# Nanobody design against a flavin reductase family protein

The target is a flavin reductase family protein from Alphaproteobacteria, possibly a single domain of it. The site combines strand residues with a helical patch and nearby loops. All structures and binding outcomes here come from computational prediction, not experiment.

Target sequence: MRDKRGLRNALGKFATGVAVATTVTQDGKPVGVTINSFTSVSLEPALVLWSLTRNSPNLRHFTGHGWFGINILSASQSEVSRVFASPTPDRFEKIDWRYGIHGVPVLDGTLARFECEVERVADGGDHLVFFGHVHAHNEEEREPLLFFSGQYGTANIAS

Starting nanobody (VHH, 114 residues): QVQLVESGGGLVQAGGSLRLSCAASGSTDGIWLMGWYRQAPGKQRELVAAIVVKEVLIYADSVKGRFTLSRDNAKNTVYLQMNSLKPEDTAVYYCNVRRRSSYWGQGTQVTVSS

Predicted starting complex, target first:
């Protein structure tokens, strides 16, 4: 088995924001998972991407529904990040949220939100890469939650 | 420009089996999903089973253990083996292939009598 710890440590030197990817089950129940793999792709057409482990129990919901939300977390939301990164039951009882377009859950208190249609899914080794066509977006004047070297942080913006 | 040819539907008694097939042809580069949805009267179309990307199989909970999806890569064909059929499985079954656009078969009726 290859030593993956060194690679993971090096990858962790690329500071990211933190997001919760959201969708719904066939029955309309909310589903969400914490990610730090969100990236913009294109403005025209409006495309974003993120990745999900190929063995995720949520894979069928993201592919079957075909719509997802990206909820960029604010600095005050590190606990939201932990909740959606774990198999904690009743996750959506621990944050205010509402249904958006096509039933996509939108989380409150976030820095920014994107409501997307799955444009395509690509092979990413032990992950699948979801490309999304952005149909709606919002942003707020809030400080970002950051992730760096496996730890949460906040921004100090230099002039 | 993906063409889909479906076959295998019909009438069967509860507990019986059917095998659906769907052959894809034309511009098949970039297909990321091949599978089956179904729609019962008065209900929304729902995922039954799909192969995502190379070989990631997904199934609706209601069919796990009874339905098996397989693929013949040489023929660009997916098969849905449906065993232990229940009256609740009665629906029109649609082959679905996705690339940049979503392509749907004409639909095949599956009717499970009790």

Numbering is sequential along each chain, with no antibody scheme. Target residues are always labelled as such; all others belong to the nanobody.

At the start, Trp32 of CDR1 lies against target Val118, Arg120 and Val121. CDR2 spans the strand and helix, while CDR3 reaches target Thr63 and Glu119. Each step edits the best design so far and is compared with it.

## CDR2 and its neighbours

Step 1, Trp32Phe + Val52Trp + Lys54Arg + Val56Asp, scores far below the starting design. The model cannot place this variant reliably. The ring over the target strand shrinks, while a bulky tryptophan replaces the valine beside target Thr63 and Val121, so a mismatch of shapes is plausible.

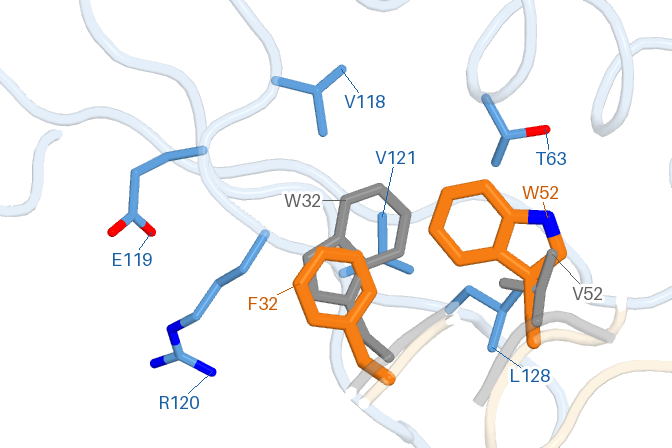
Val52Trp and Trp32Phe, laid onto the earlier pose near target Thr63 and Val118 to Val121, with old side chains gray, new ones orange and target residues blue. In every panel, a dashed line is a polar contact in that particular model; the description keeps to bonds found in a majority of the models.

Step 2, Val52Ile + Val53Leu, outperforms the start in silico and is carried forward. Ile52 keeps target Thr63 and Val121 and also reaches target Leu59, a natural hydrophobic partner. Leu53 retains target Ala122 and Asp123 but releases target Val121 and Leu128. Glu55 gains a salt bridge with target Arg54 as Val56 loosens from it, and Leu47 meets target Gly64. Either edit could be responsible.

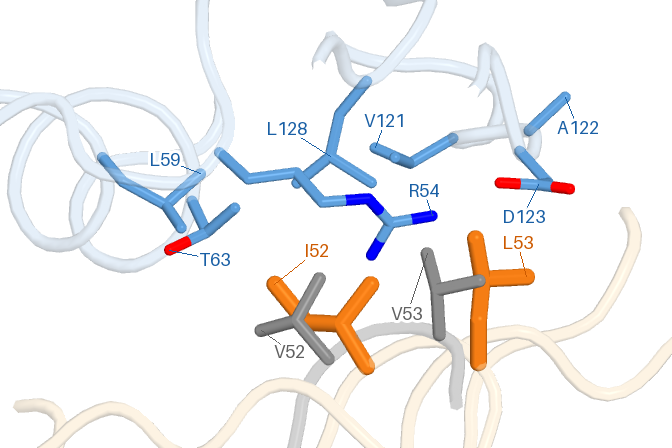
Val53Leu and Val52Ile with target Leu59, Thr63, Val121, Ala122 and Asp123.

With Leu53Phe + Glu55Asp + Val56Ile + Ile58Val in step 3, predicted affinity falls sharply. Phe53 loses target Ala122, perhaps because a rigid ring fits the strand poorly. Asp55 keeps its salt bridge, Val58 holds the same helix contacts, and Ile56 gains target Arg54 and Leu128, so the contacts explain little of the drop.

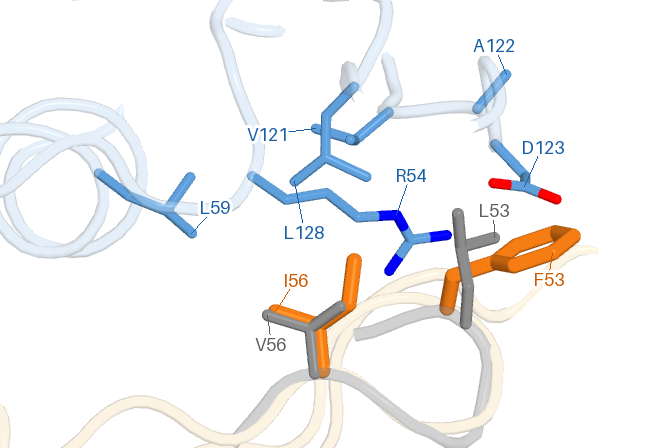
Leu53Phe and Val56Ile with target Arg54, Ala122, Asp123 and Leu128.

Step 4, Trp32Asp + Ile58His, underperforms badly in silico. No dependable binding mode emerges. Both edits put polar groups where hydrophobic side chains rested, on the target strand and on target Leu59 and Arg60, which probably weakens packing.

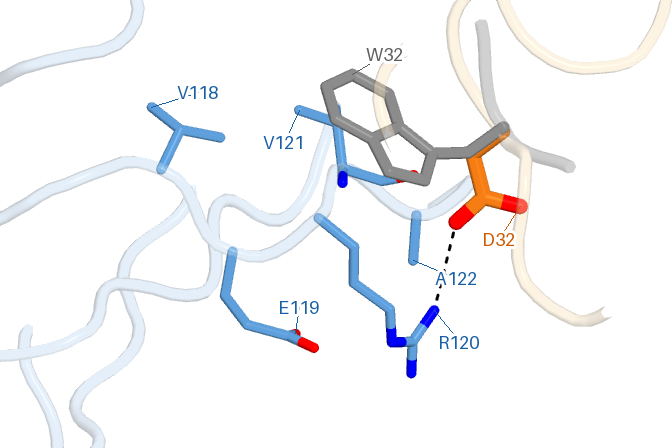
Trp32Asp beside target Val118, Arg120 and Val121.

Ile58Thr + Arg98Thr, step 5, scores far below the best design so far. Its placement is uncertain. Threonine offers target Leu59 and Arg60 less nonpolar surface than isoleucine, a likelier cost than losing Arg98's faint contact with target Thr63.

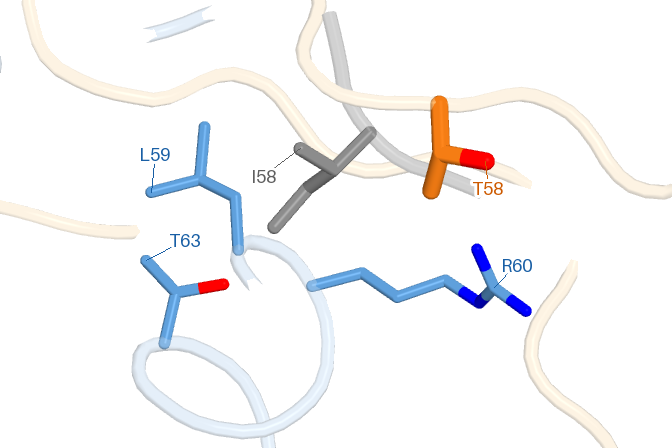
Ile58Thr beside target Leu59, Arg60 and Thr63.

In step 6, Val56Gln + Tyr59Val, predicted affinity falls. Gln56 hydrogen-bonds to target Arg54 and touches target Leu59, and the Val59 backbone bonds to target Arg60. However, Ile52 loses target Leu59, Leu47 loses target Gly64, and Glu46 loses its hydrogen bond to target Gln26. The new bonds apparently do not repay those losses.

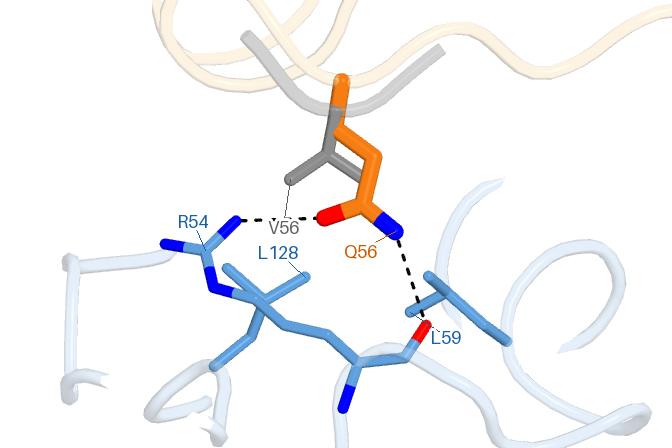
Val56Gln with target Arg54, Leu59 and Leu128.

Step 7 combines Trp32Tyr + Leu53Gly + Ile58Val + Arg99Ser and heavily underperforms in silico. The model settles on no clear arrangement. Three packing side chains shrink together, and glycine leaves nothing to cover target Ala122 and Asp123, so lost surface is a likely cause.

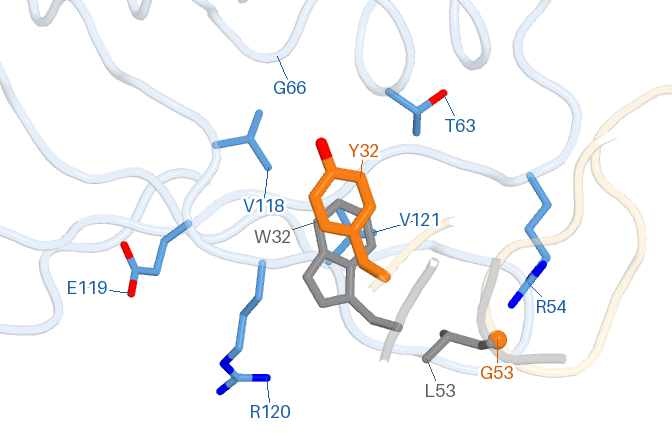
Trp32Tyr and Leu53Gly with target Arg54, Thr63 and Val118 to Val121.

## The CDR loops along the helix and strand

Step 8, Leu33Met + Val56Ile + Arg100Ser + Ser101Thr, scores above the step 2 design and replaces it. Met33 reaches target Thr63, which Leu33 did not steadily touch, and Trp32 joins it, although Leu47 leaves target Gly64. Ile56 turns glancing contacts into packing against target Arg54 and Leu128. Ser100 only grazes target Glu119, as Arg100 did, and Thr101 makes no lasting contact. Added nonpolar contact probably helps, though Val56Ile did not rescue step 3.

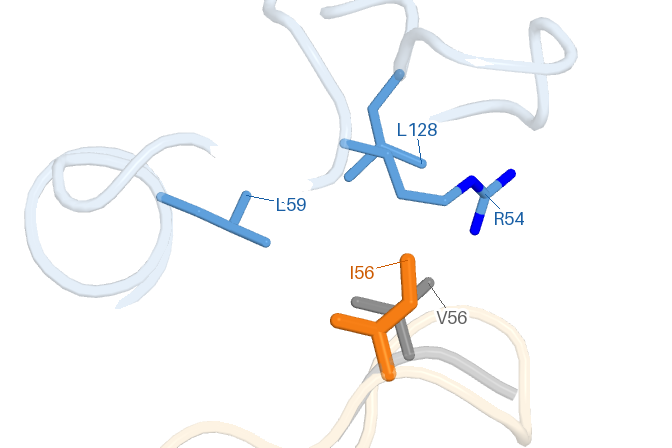
Val56Ile with target Arg54, Leu59 and Leu128.

Predicted affinity falls steeply in step 9, Ile52Met + Tyr59Gly. Met52 trades target Leu59 for target Val121, and Gly59 loses the backbone hydrogen bond to target Arg60. Ile58 also leaves target Leu59, while Trp32 exchanges target Thr63 for a bond to the backbone of target Glu119. Two more flexible residues may loosen the hold on the helix.

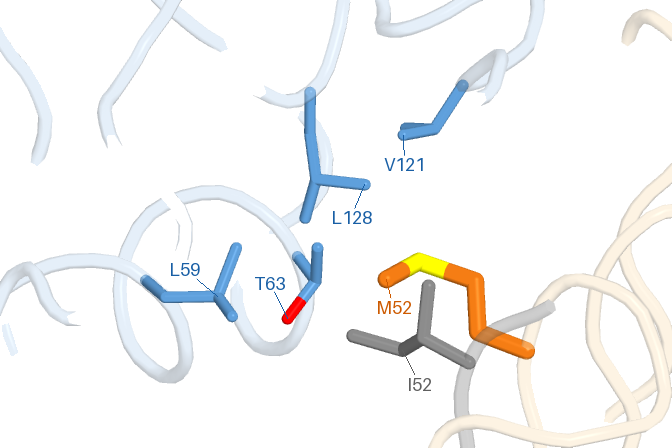
Ile52Met with target Leu59, Thr63 and Val121.

Step 10, Leu53Phe + Ile58Met + Tyr59Gly + Arg99Trp, scores far below the best design so far. The complex is too uncertain to read contacts from. Phe53 and Gly59 each accompanied an earlier large drop, and may again disturb the fit at target Ala122 and Arg60.

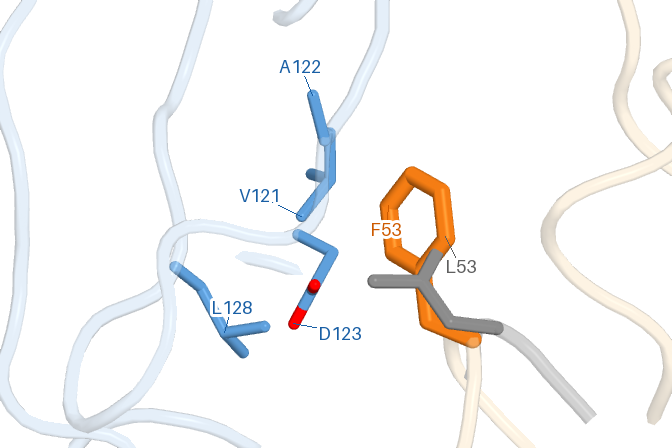
Leu53Phe, laid onto the earlier pose, with target Val121, Ala122, Asp123 and Leu128.

Ile52Met + Ile56Ala, step 11, underperforms by a wide margin in silico. No trustworthy pose is found. Alanine is probably too short to span target Arg54 and Leu128, and methionine again removes the branched side chain facing target Leu59.

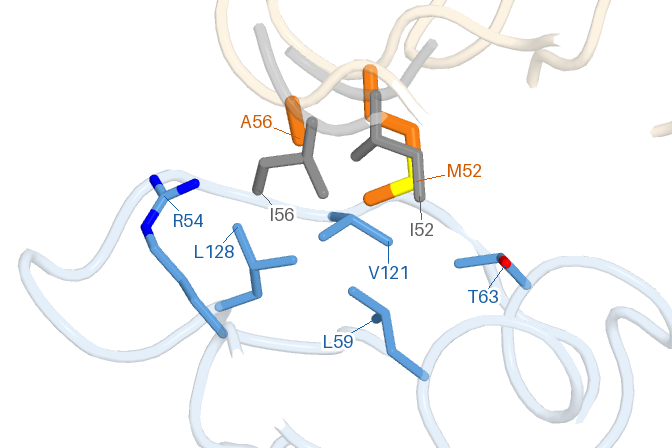
Ile52Met and Ile56Ala with target Arg54, Leu59, Thr63 and Leu128.

For step 12, Trp32Gln + Tyr59Glu, predicted affinity falls a long way. The nanobody has no well-defined position. Glutamine is unlikely to replace the broad indole covering target Thr63, Val118, Arg120 and Val121, and a negative charge near target Arg60 does not compensate.

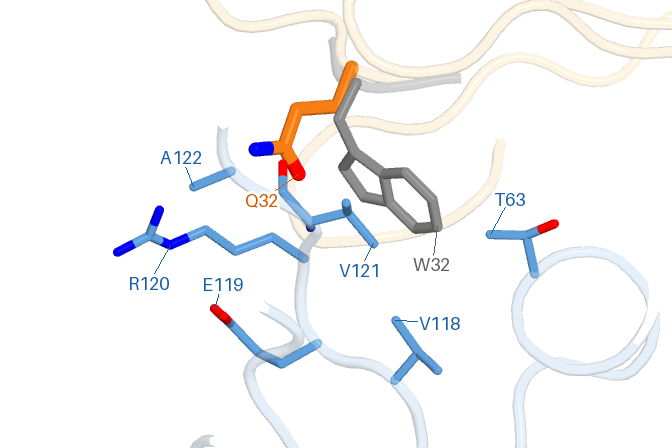
Trp32Gln, laid onto the earlier pose, with target Thr63, Val118, Arg120 and Val121.

Step 13, Ile52Pro + Leu53Tyr + Ile58Leu + Arg98Pro, scores far below the best design so far. The binding geometry is unresolved. Prolines may distort the backbone at two positions touching target Thr63, and Arg98's hydrogen bond to that residue's backbone is given up.

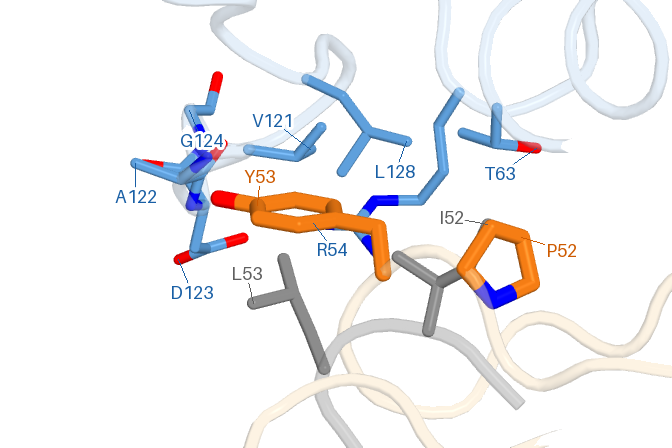
Leu53Tyr and Ile52Pro, laid onto the earlier pose, with target Thr63, Val121, Ala122 and Asp123.

## CDR3 and the strand around target Glu119

Step 14, Arg98Lys + Arg99Thr, outperforms the step 8 design in silico, and both edits are kept. Lys98 merely brushes target Thr63, losing the hydrogen bond, and Thr99 stays as marginal at target Glu119 as Arg99 was. Ser100 now rests against target Glu119. Smaller side chains may let the loop settle, but the contacts hardly explain the gain.

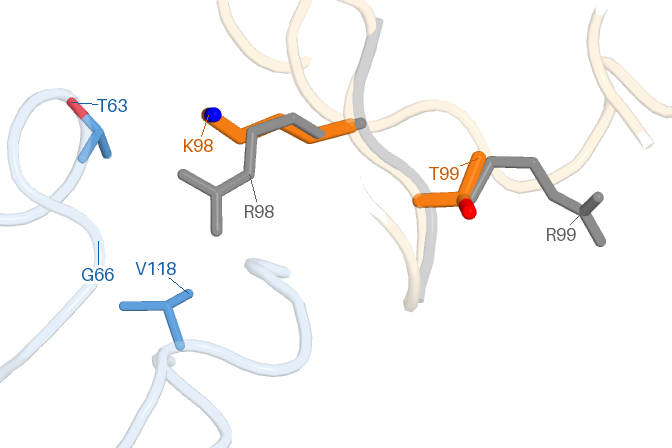
Arg98Lys and Arg99Thr with target Thr63, Gly66 and Val118.

With step 15, Met33Thr + Ile58Pro + Thr99Ala + Ser100Ala, predicted affinity falls drastically. The model offers no credible docking. The edits alter contacts with target Thr63, Arg60 and Glu119 at once, and proline may also disrupt the nanobody's own strand.

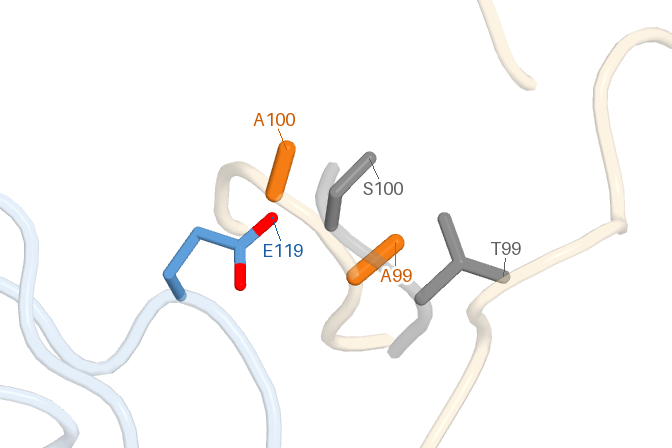
Ser100Ala and Thr99Ala beside target Glu119.

Trp32Met + Ser100Asn, step 16, scores far below the best design so far. The interface cannot be modelled with confidence. Methionine is hydrophobic but lacks tryptophan's flat face, which may matter on the target strand; the effect of Asn100 at target Glu119 cannot be separated.

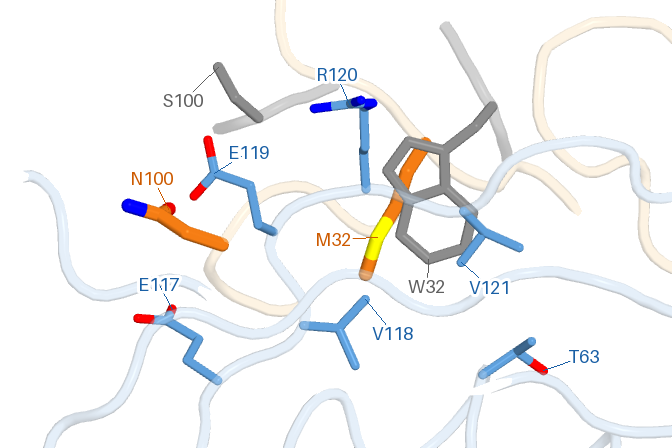
Trp32Met and Ser100Asn with target Thr63 and Glu117 to Val121.

Step 17, Ile52Ser + Ser100His, underperforms severely in silico. Its orientation remains in doubt. A small, polar serine probably leaves target Leu59 and Thr63 poorly covered, while histidine adds bulk beside target Glu119.

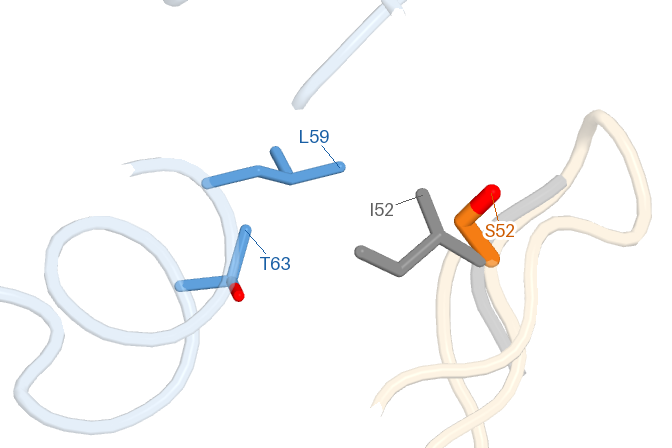
Ile52Ser, laid onto the earlier pose, with target Leu59 and Thr63.

In step 18, Glu55Asp + Ser100Arg, predicted affinity falls. Asp55 preserves the salt bridge with target Arg54. Arg100 adds one with target Glu119 but also approaches target Arg120, where repulsion may cancel the benefit. The shorter acid at position 55 could contribute too.

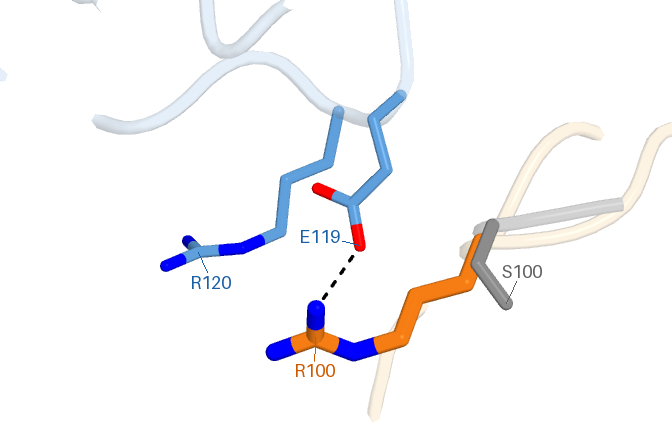
Ser100Arg with target Glu119 and Arg120.

## The whole interface

The best overall is the step 14 design, carrying Leu33Met + Val52Ile + Val53Leu + Val56Ile + Arg98Lys + Arg99Thr + Arg100Ser + Ser101Thr. It scores far above the start, and its interface is predicted with confidence.

Final sequence: QVQLVESGGGLVQAGGSLRLSCAASGSTDGIWMMGWYRQAPGKQRELVAAIILKEILIYADSVKGRFTLSRDNAKNTVYLQMNSLKPEDTAVYYCNVKTSTSYWGQGTQVTVSS

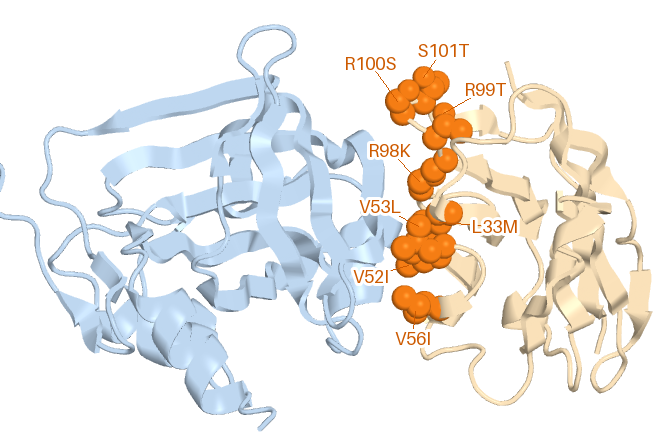
The final complex, with the target pale blue, the nanobody pale orange and side chains that differ from the start as orange spheres.

## What this target wants

Every step changes several residues, so single-position preferences are inferences. The predictions favor a broad tryptophan at 32, across target Thr63, Val118, Arg120 and Val121, with Met33 beside it. In CDR2 they favor branched aliphatic side chains: Ile52 on target Leu59 and Thr63, Leu53 on target Ala122 and Asp123, Ile56 on target Arg54 and Leu128, and Ile58 on target Arg60.

Polar contacts surround this packing. Glu55 pairs with target Arg54, Asp61 and the Tyr59 backbone engage target Arg60, and framework Tyr37 and Glu46 bond to target Gly64 and Gln26. In CDR3, the predictions lean toward Lys98 followed by small, uncharged Thr99 and Ser100.

They argue against replacing Trp32 or Ile58, against aromatics at 52 or 53, and against glycine or proline in CDR2. Extra hydrogen bonds or salt bridges do not by themselves raise predicted affinity, and may not pay when they cost packing or bring like charges together.